Engineer: The target is a type II toxin-antitoxin system VapC family toxin from Terriglobia: MLSGYLLDTHVVLTSVHQSVKLPSAIRAAIERGPNVISVISYWEVMIKSMKGKLDVGDPRIWWPETLLSLSATPLPILPSQVERLHNLPRIHADPFDRLLIAQAIAEKLTLLTWDSEILKYAPDRFSVVH

The starting nanobody, numbered sequentially like the target, is: QVQLVESGGGLVQAGDSLTLSCAASGRTSDDYYMGWFRQHPGKEREFVASIRWSGGLKYYADSVKGRFTISRDDVKNMVYLQMNSLKPEDTAVYYCAAAGYPGYVDEPESYNYWGQGTQVTVSS

Analyst: All structures and binding changes here are computed predictions, and none is confirmed by measurement.

Engineer: What does Y104I do in the binder's CDR3?

Analyst: Predicted affinity falls. The parent's tyrosine lies against target H10, L13, K48, K53 and L54 and hydrogen bonds to target E44. The variant has no reliable pose, but a shorter, branched isoleucine probably cannot cover that surface.

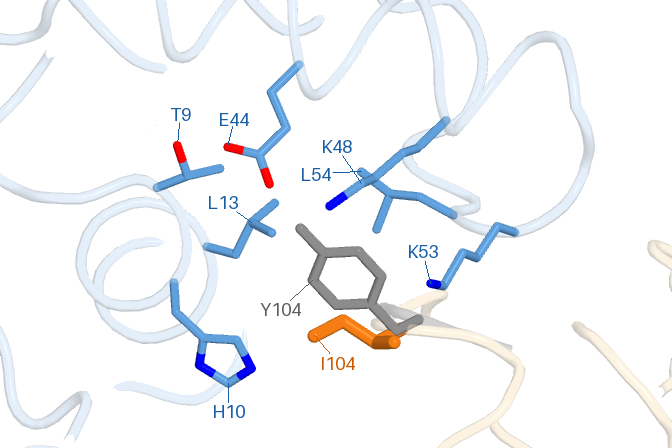
Y104I overlaid on the parent's pose, with the old side chain gray, the new one orange and target residues, including L13, E44 and K53, blue. In every panel, a dashed line is a polar contact in that particular model; the text counts only contacts that most of the models share.

Engineer: And Y59E, in CDR2?

Analyst: It is predicted to bind more weakly. Binder Y59 rests on target G52 and K53. Where glutamate would sit is uncertain, but it lacks the flat ring that plausibly suits this loop.

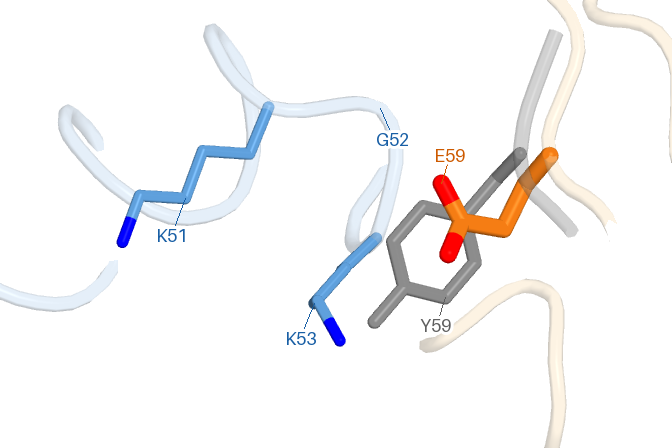
Y59E beside target K51, G52 and K53.

Engineer: What about P102Y, G103Q and V105P together in CDR3?

Analyst: They are predicted to impair binding. In the parent, P102 touches target H17 and V56, while G103 and V105 form backbone hydrogen bonds with target D55 and K53. Proline has no backbone NH and could disrupt this pairing, though no clear pose emerges and no single mutation can be blamed.

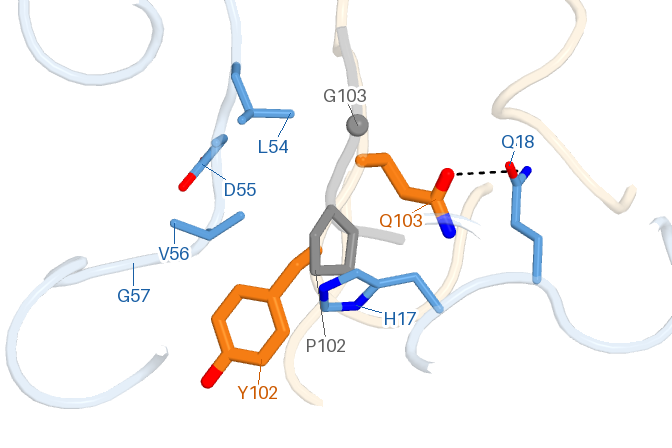
G103Q and P102Y near target H17, D55 and V56.

Engineer: How does Y104H fare?

Analyst: It is less likely to bind, by the model. Its contacts are unresolved, but histidine's smaller, more polar ring may be a poor substitute against target L13 and L54.

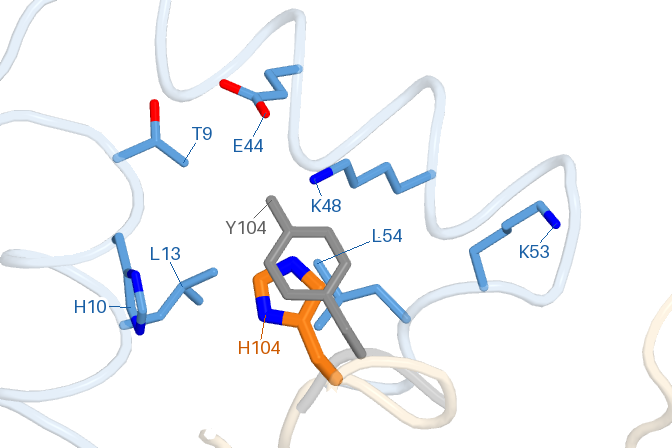
Y104H among target H10, L13, E44 and L54.

Engineer: Suppose Y32S in CDR1 is combined with R52G, G103R and Y104F?

Analyst: Predicted affinity drops. The variant, which cannot be placed reliably, removes binder R52's salt bridge to target D55, shrinks the peripheral Y32, adds bulk at G103 and strips Y104's hydroxyl. Their effects cannot be separated.

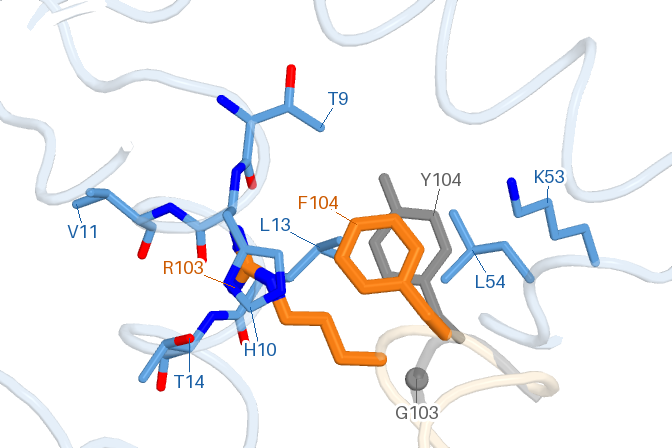
Y104F and G103R on the parent's pose, near target H10, L13 and K53.

Engineer: What about Y32D, Y33D, K58R and E109F?

Analyst: Weaker binding is predicted. Binder Y32, K58 and E109 only graze the target, but Y33 leans on target D55. An aspartate there might repel D55, though there is no dependable pose to show it.

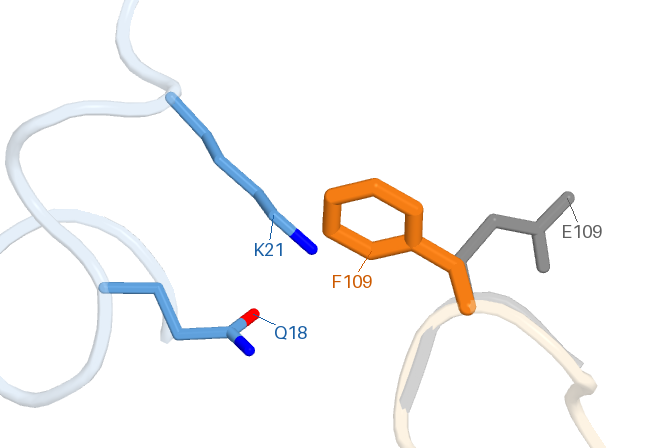
E109F on the parent's pose, beside target Q18 and K21.

Engineer: And V105S alone?

Analyst: That mutation is predicted to impair binding. Binder V105 both pairs with the backbone of target K53 and nestles against it. Serine's placement is unclear; it could keep the backbone bond, so losing valine's branched bulk may be the cost.

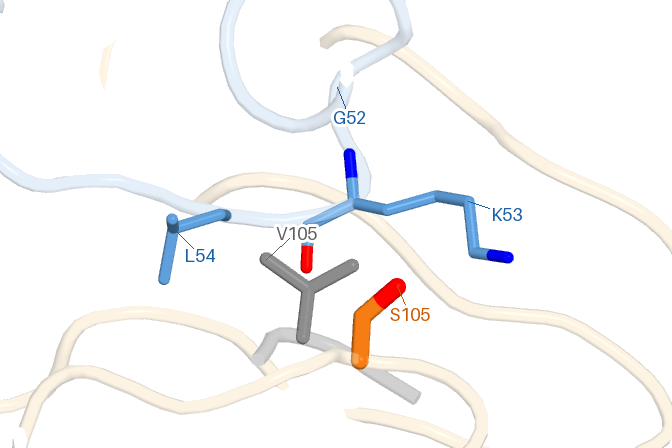
V105S next to target G52, K53 and L54.

Engineer: What happens with R52H in CDR2?

Analyst: Predicted affinity rises, and this variant becomes the parent. Histidine gives up the salt bridge to target D55 but still touches that residue. It also settles against target G52 and hydrogen bonds to its backbone, which may outweigh the lost charge pair in this setting.

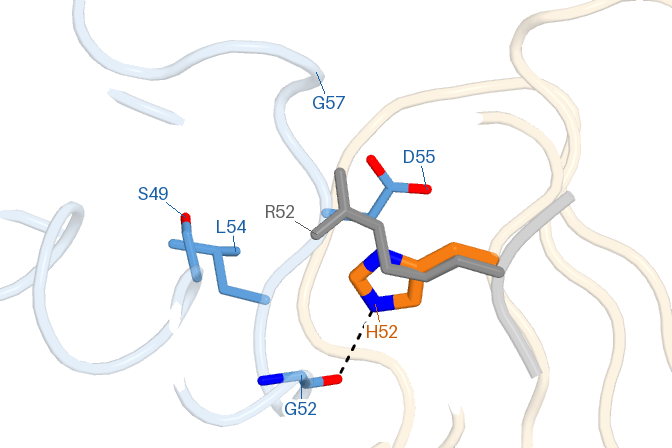
R52H with target S49, G52 and D55.

Engineer: On that parent, what do Y59F, Y104D, D106V and S110T do?

Analyst: Predicted affinity falls sharply. Binder D106 loses the charge that pairs with target K53, and Y104D puts an acid where a ring meets target L13 and L54. Either could hurt, but the pose is uncertain and the milder changes at 59 and 110 may contribute.

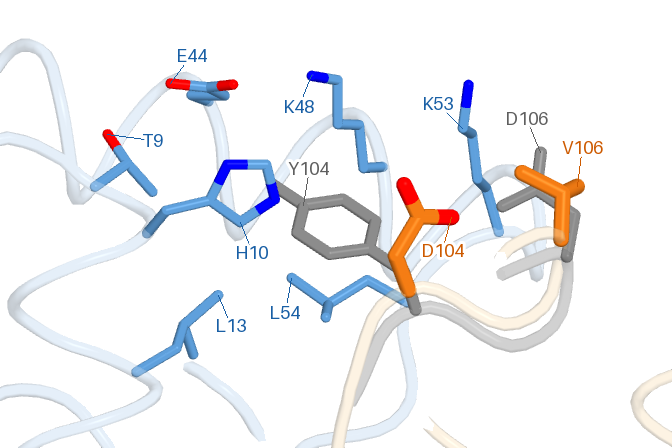
Y104D and D106V on the parent's pose, near target L13, K53 and L54.

Engineer: What about Y59N?

Analyst: It is predicted to bind far more weakly. Asparagine's contacts cannot be assigned. Since a neutral replacement loses as well as an acidic one, the missing ring against target G52 and K53 is a likelier cause than charge.

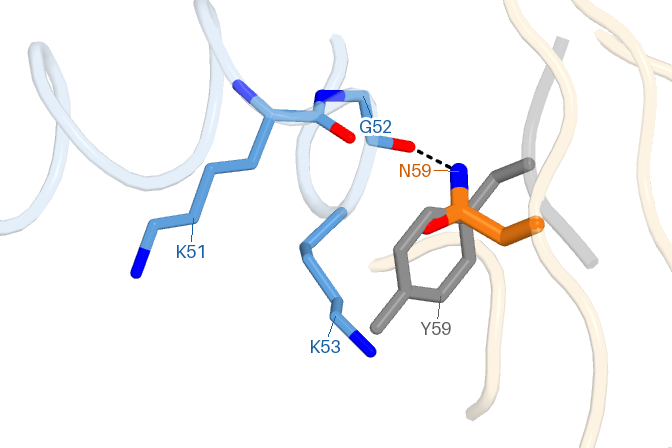
Y59N beside target K51, G52 and K53.

Engineer: And Y59G with Y101F, S110V and N112D?

Analyst: This variant is much less likely to bind, by the model. In the parent, Y101 contacts target Q18, which S110 and N112 only brush. No trustworthy pose results. Removing the Y59 ring fits the earlier losses, although it is not isolated here.

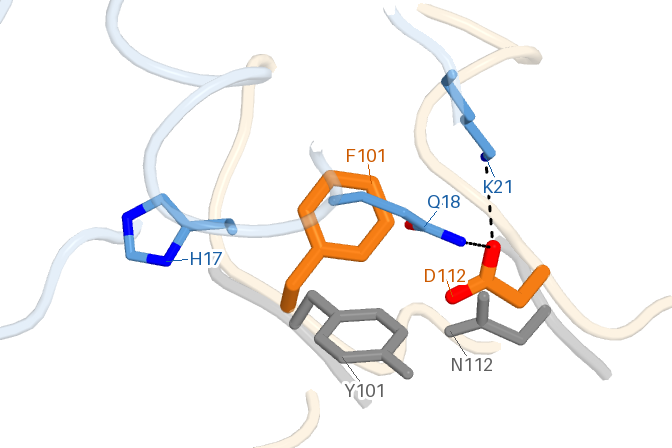
Y101F and N112D near target H17, Q18 and K21.

Engineer: How about K58I, Y101S and V105T?

Analyst: Together they are predicted to improve binding, and all are carried forward. Binder T105 keeps valine's contacts with target K53 and adds hydrogen bonds to the backbone of target G52 and K53. Threonine offers a hydroxyl while retaining the branching that serine lacks, which may explain the gain, though it is not tested alone. Binder I58 remains marginal, S101 only skims target Q18, and binder L57 loses its contact with target G52.

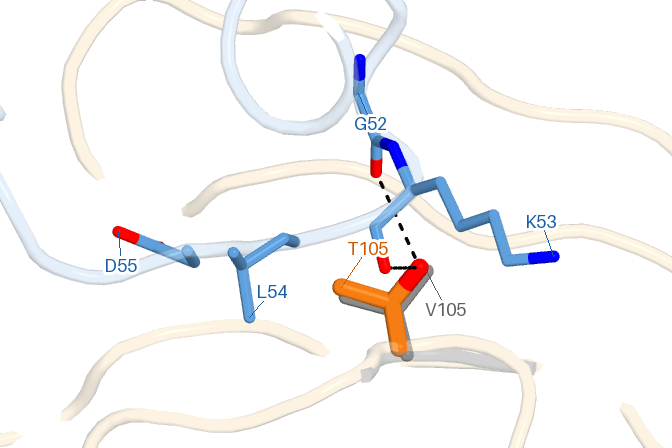
V105T alongside target G52, K53, L54 and D55.

Engineer: What does S110D do in CDR3?

Analyst: Predicted affinity falls steeply. Binder S110 hardly reaches target Q18 and the variant has no settled pose, so the contacts do not explain this.

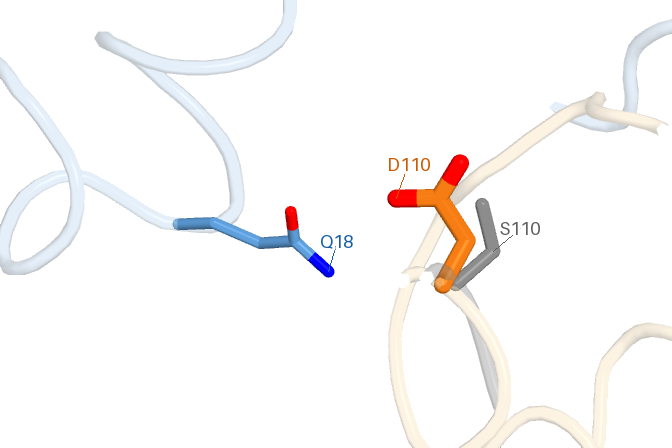
S110D on the parent's pose, beside target Q18.

Engineer: And S50R, Y59E, P102V and D106N?

Analyst: Much weaker binding is predicted. The binder loses Y59's ring and D106's charge, both directed at target K53, and the proline against target H17 and V56. It also gains a long arginine near target G52. With the new arrangement unknown, any of these could matter.

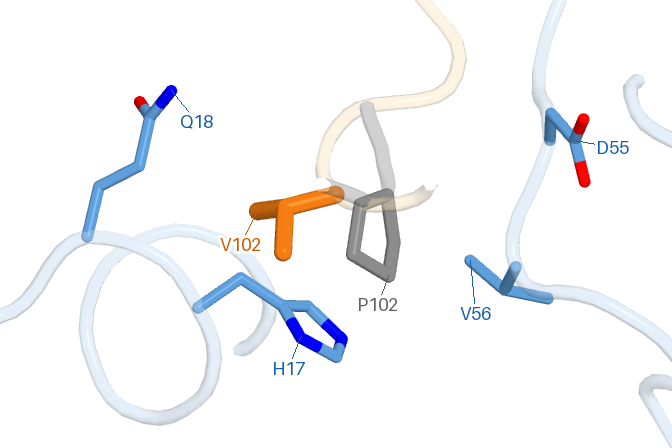
P102V on the parent's pose, near target H17, D55 and V56.

Engineer: What about H52R, I58T, P102R and S110D?

Analyst: This variant is predicted to bind far more tightly and becomes the parent. Binder R52 regains its salt bridge to target D55 and now hydrogen bonds to the backbone of target S49 and G57. Binder R102 keeps proline's contacts with target H17 and V56 and forms its own salt bridge to D55. Binder L57 returns to target G52 and binder Y59 reaches target K51, while binder Y32 loses contact with D55. T58 and D110 stay at the binder's fringe.

Arginines converging on one carboxylate are a plausible source of the gain, but no mutation is isolated. Context evidently matters, because this set reverses a favorable mutation and includes one that is harmful alone.

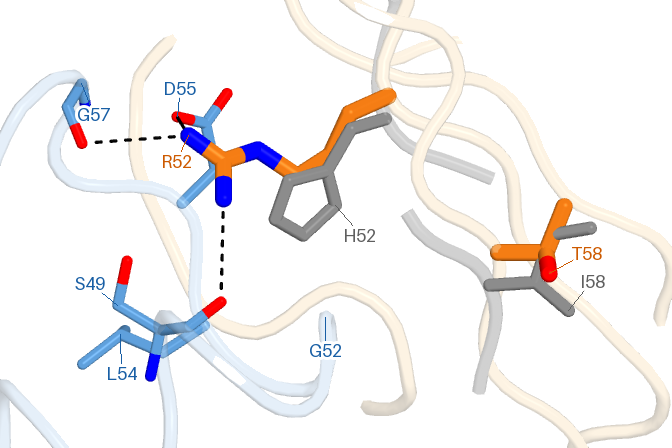
H52R and I58T with target S49, G52, D55 and G57.

Engineer: From there, what does R102T do?

Analyst: It is predicted to impair binding severely. Threonine's position is uncertain, but it is uncharged and probably too short to span target H17, D55 and V56 as arginine does.

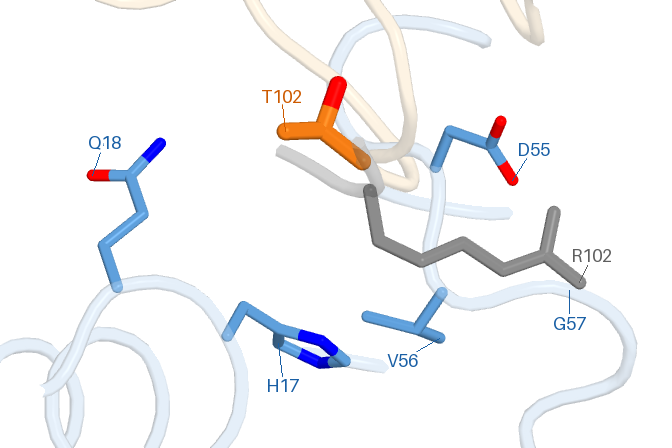
R102T on the parent's pose, near target H17, D55 and V56.

Engineer: And R52Y?

Analyst: Predicted affinity falls a long way. No convincing pose appears. Tyrosine cannot form the salt bridge to target D55, and its rigid ring may not reproduce arginine's bonds to the backbone of target S49 and G57.

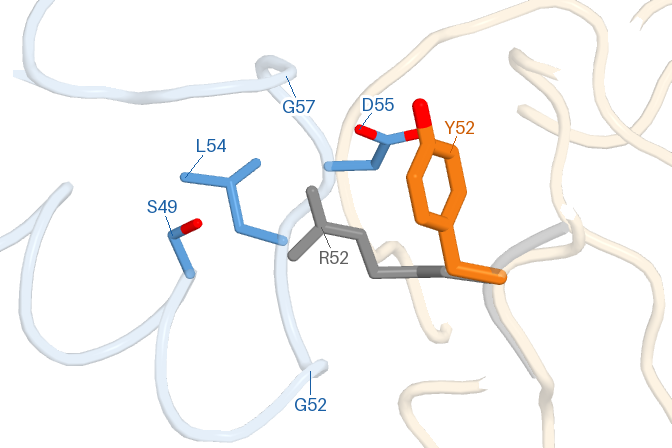
R52Y on the parent's pose, near target S49, D55 and G57.

Engineer: What about R52L?

Analyst: By the model, it is far less likely to bind. Its contacts are undetermined, but leucine's side chain offers neither charge nor hydrogen bonds. Arginine and histidine can each bond to the target's backbone here, suggesting that this site needs a well-placed polar group.

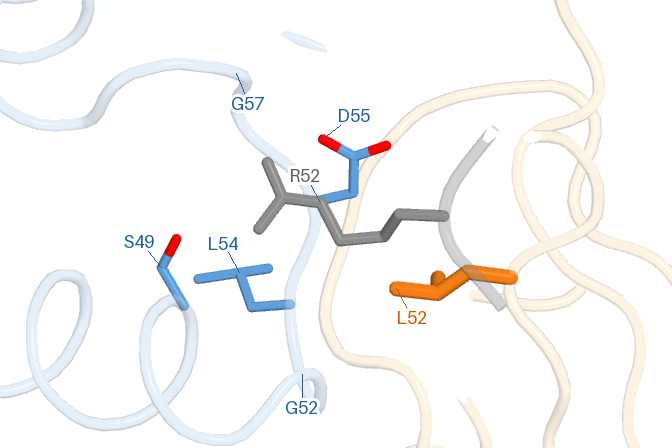
R52L among target S49, G52, D55 and G57.

Engineer: Which design comes out best overall?

Analyst: The one carrying K58T, Y101S, P102R, V105T and S110D, with position 52 back to arginine. It is predicted to bind far more tightly than the start, with moderate confidence in the modelled interface. Its sequence is: QVQLVESGGGLVQAGDSLTLSCAASGRTSDDYYMGWFRQHPGKEREFVASIRWSGGLTYYADSVKGRFTISRDDVKNMVYLQMNSLKPEDTAVYYCAAAGSRGYTDEPEDYNYWGQGTQVTVSS

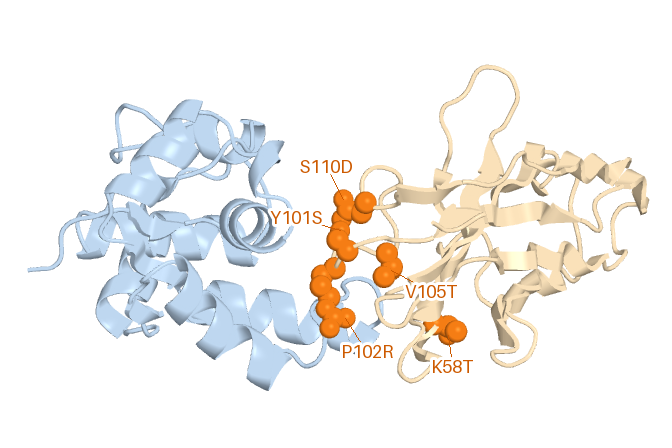
The final complex, with the target pale blue, the binder pale orange and side chains that differ from the start as orange spheres.

Engineer: So what does this target want from a binder?

Analyst: The predictions favor a grip on the target loop from G52 to G57. Target D55 is met by arginines at binder 52 and 102, with Y33 alongside, and target K53 by the acidic binder D106. Binder G103 and T105 pair with the loop's backbone, and a branched side chain with a hydroxyl appears to suit 105. Tyrosine is favored at binder 59, against target K51 to K53, and at binder 104, against target L13, K53 and L54.

The predictions argue against smaller replacements for those two tyrosines, serine at 105, threonine at 102, and leucine or tyrosine at 52. Histidine at 52 and aspartate at 110 are best judged together with the mutations around them.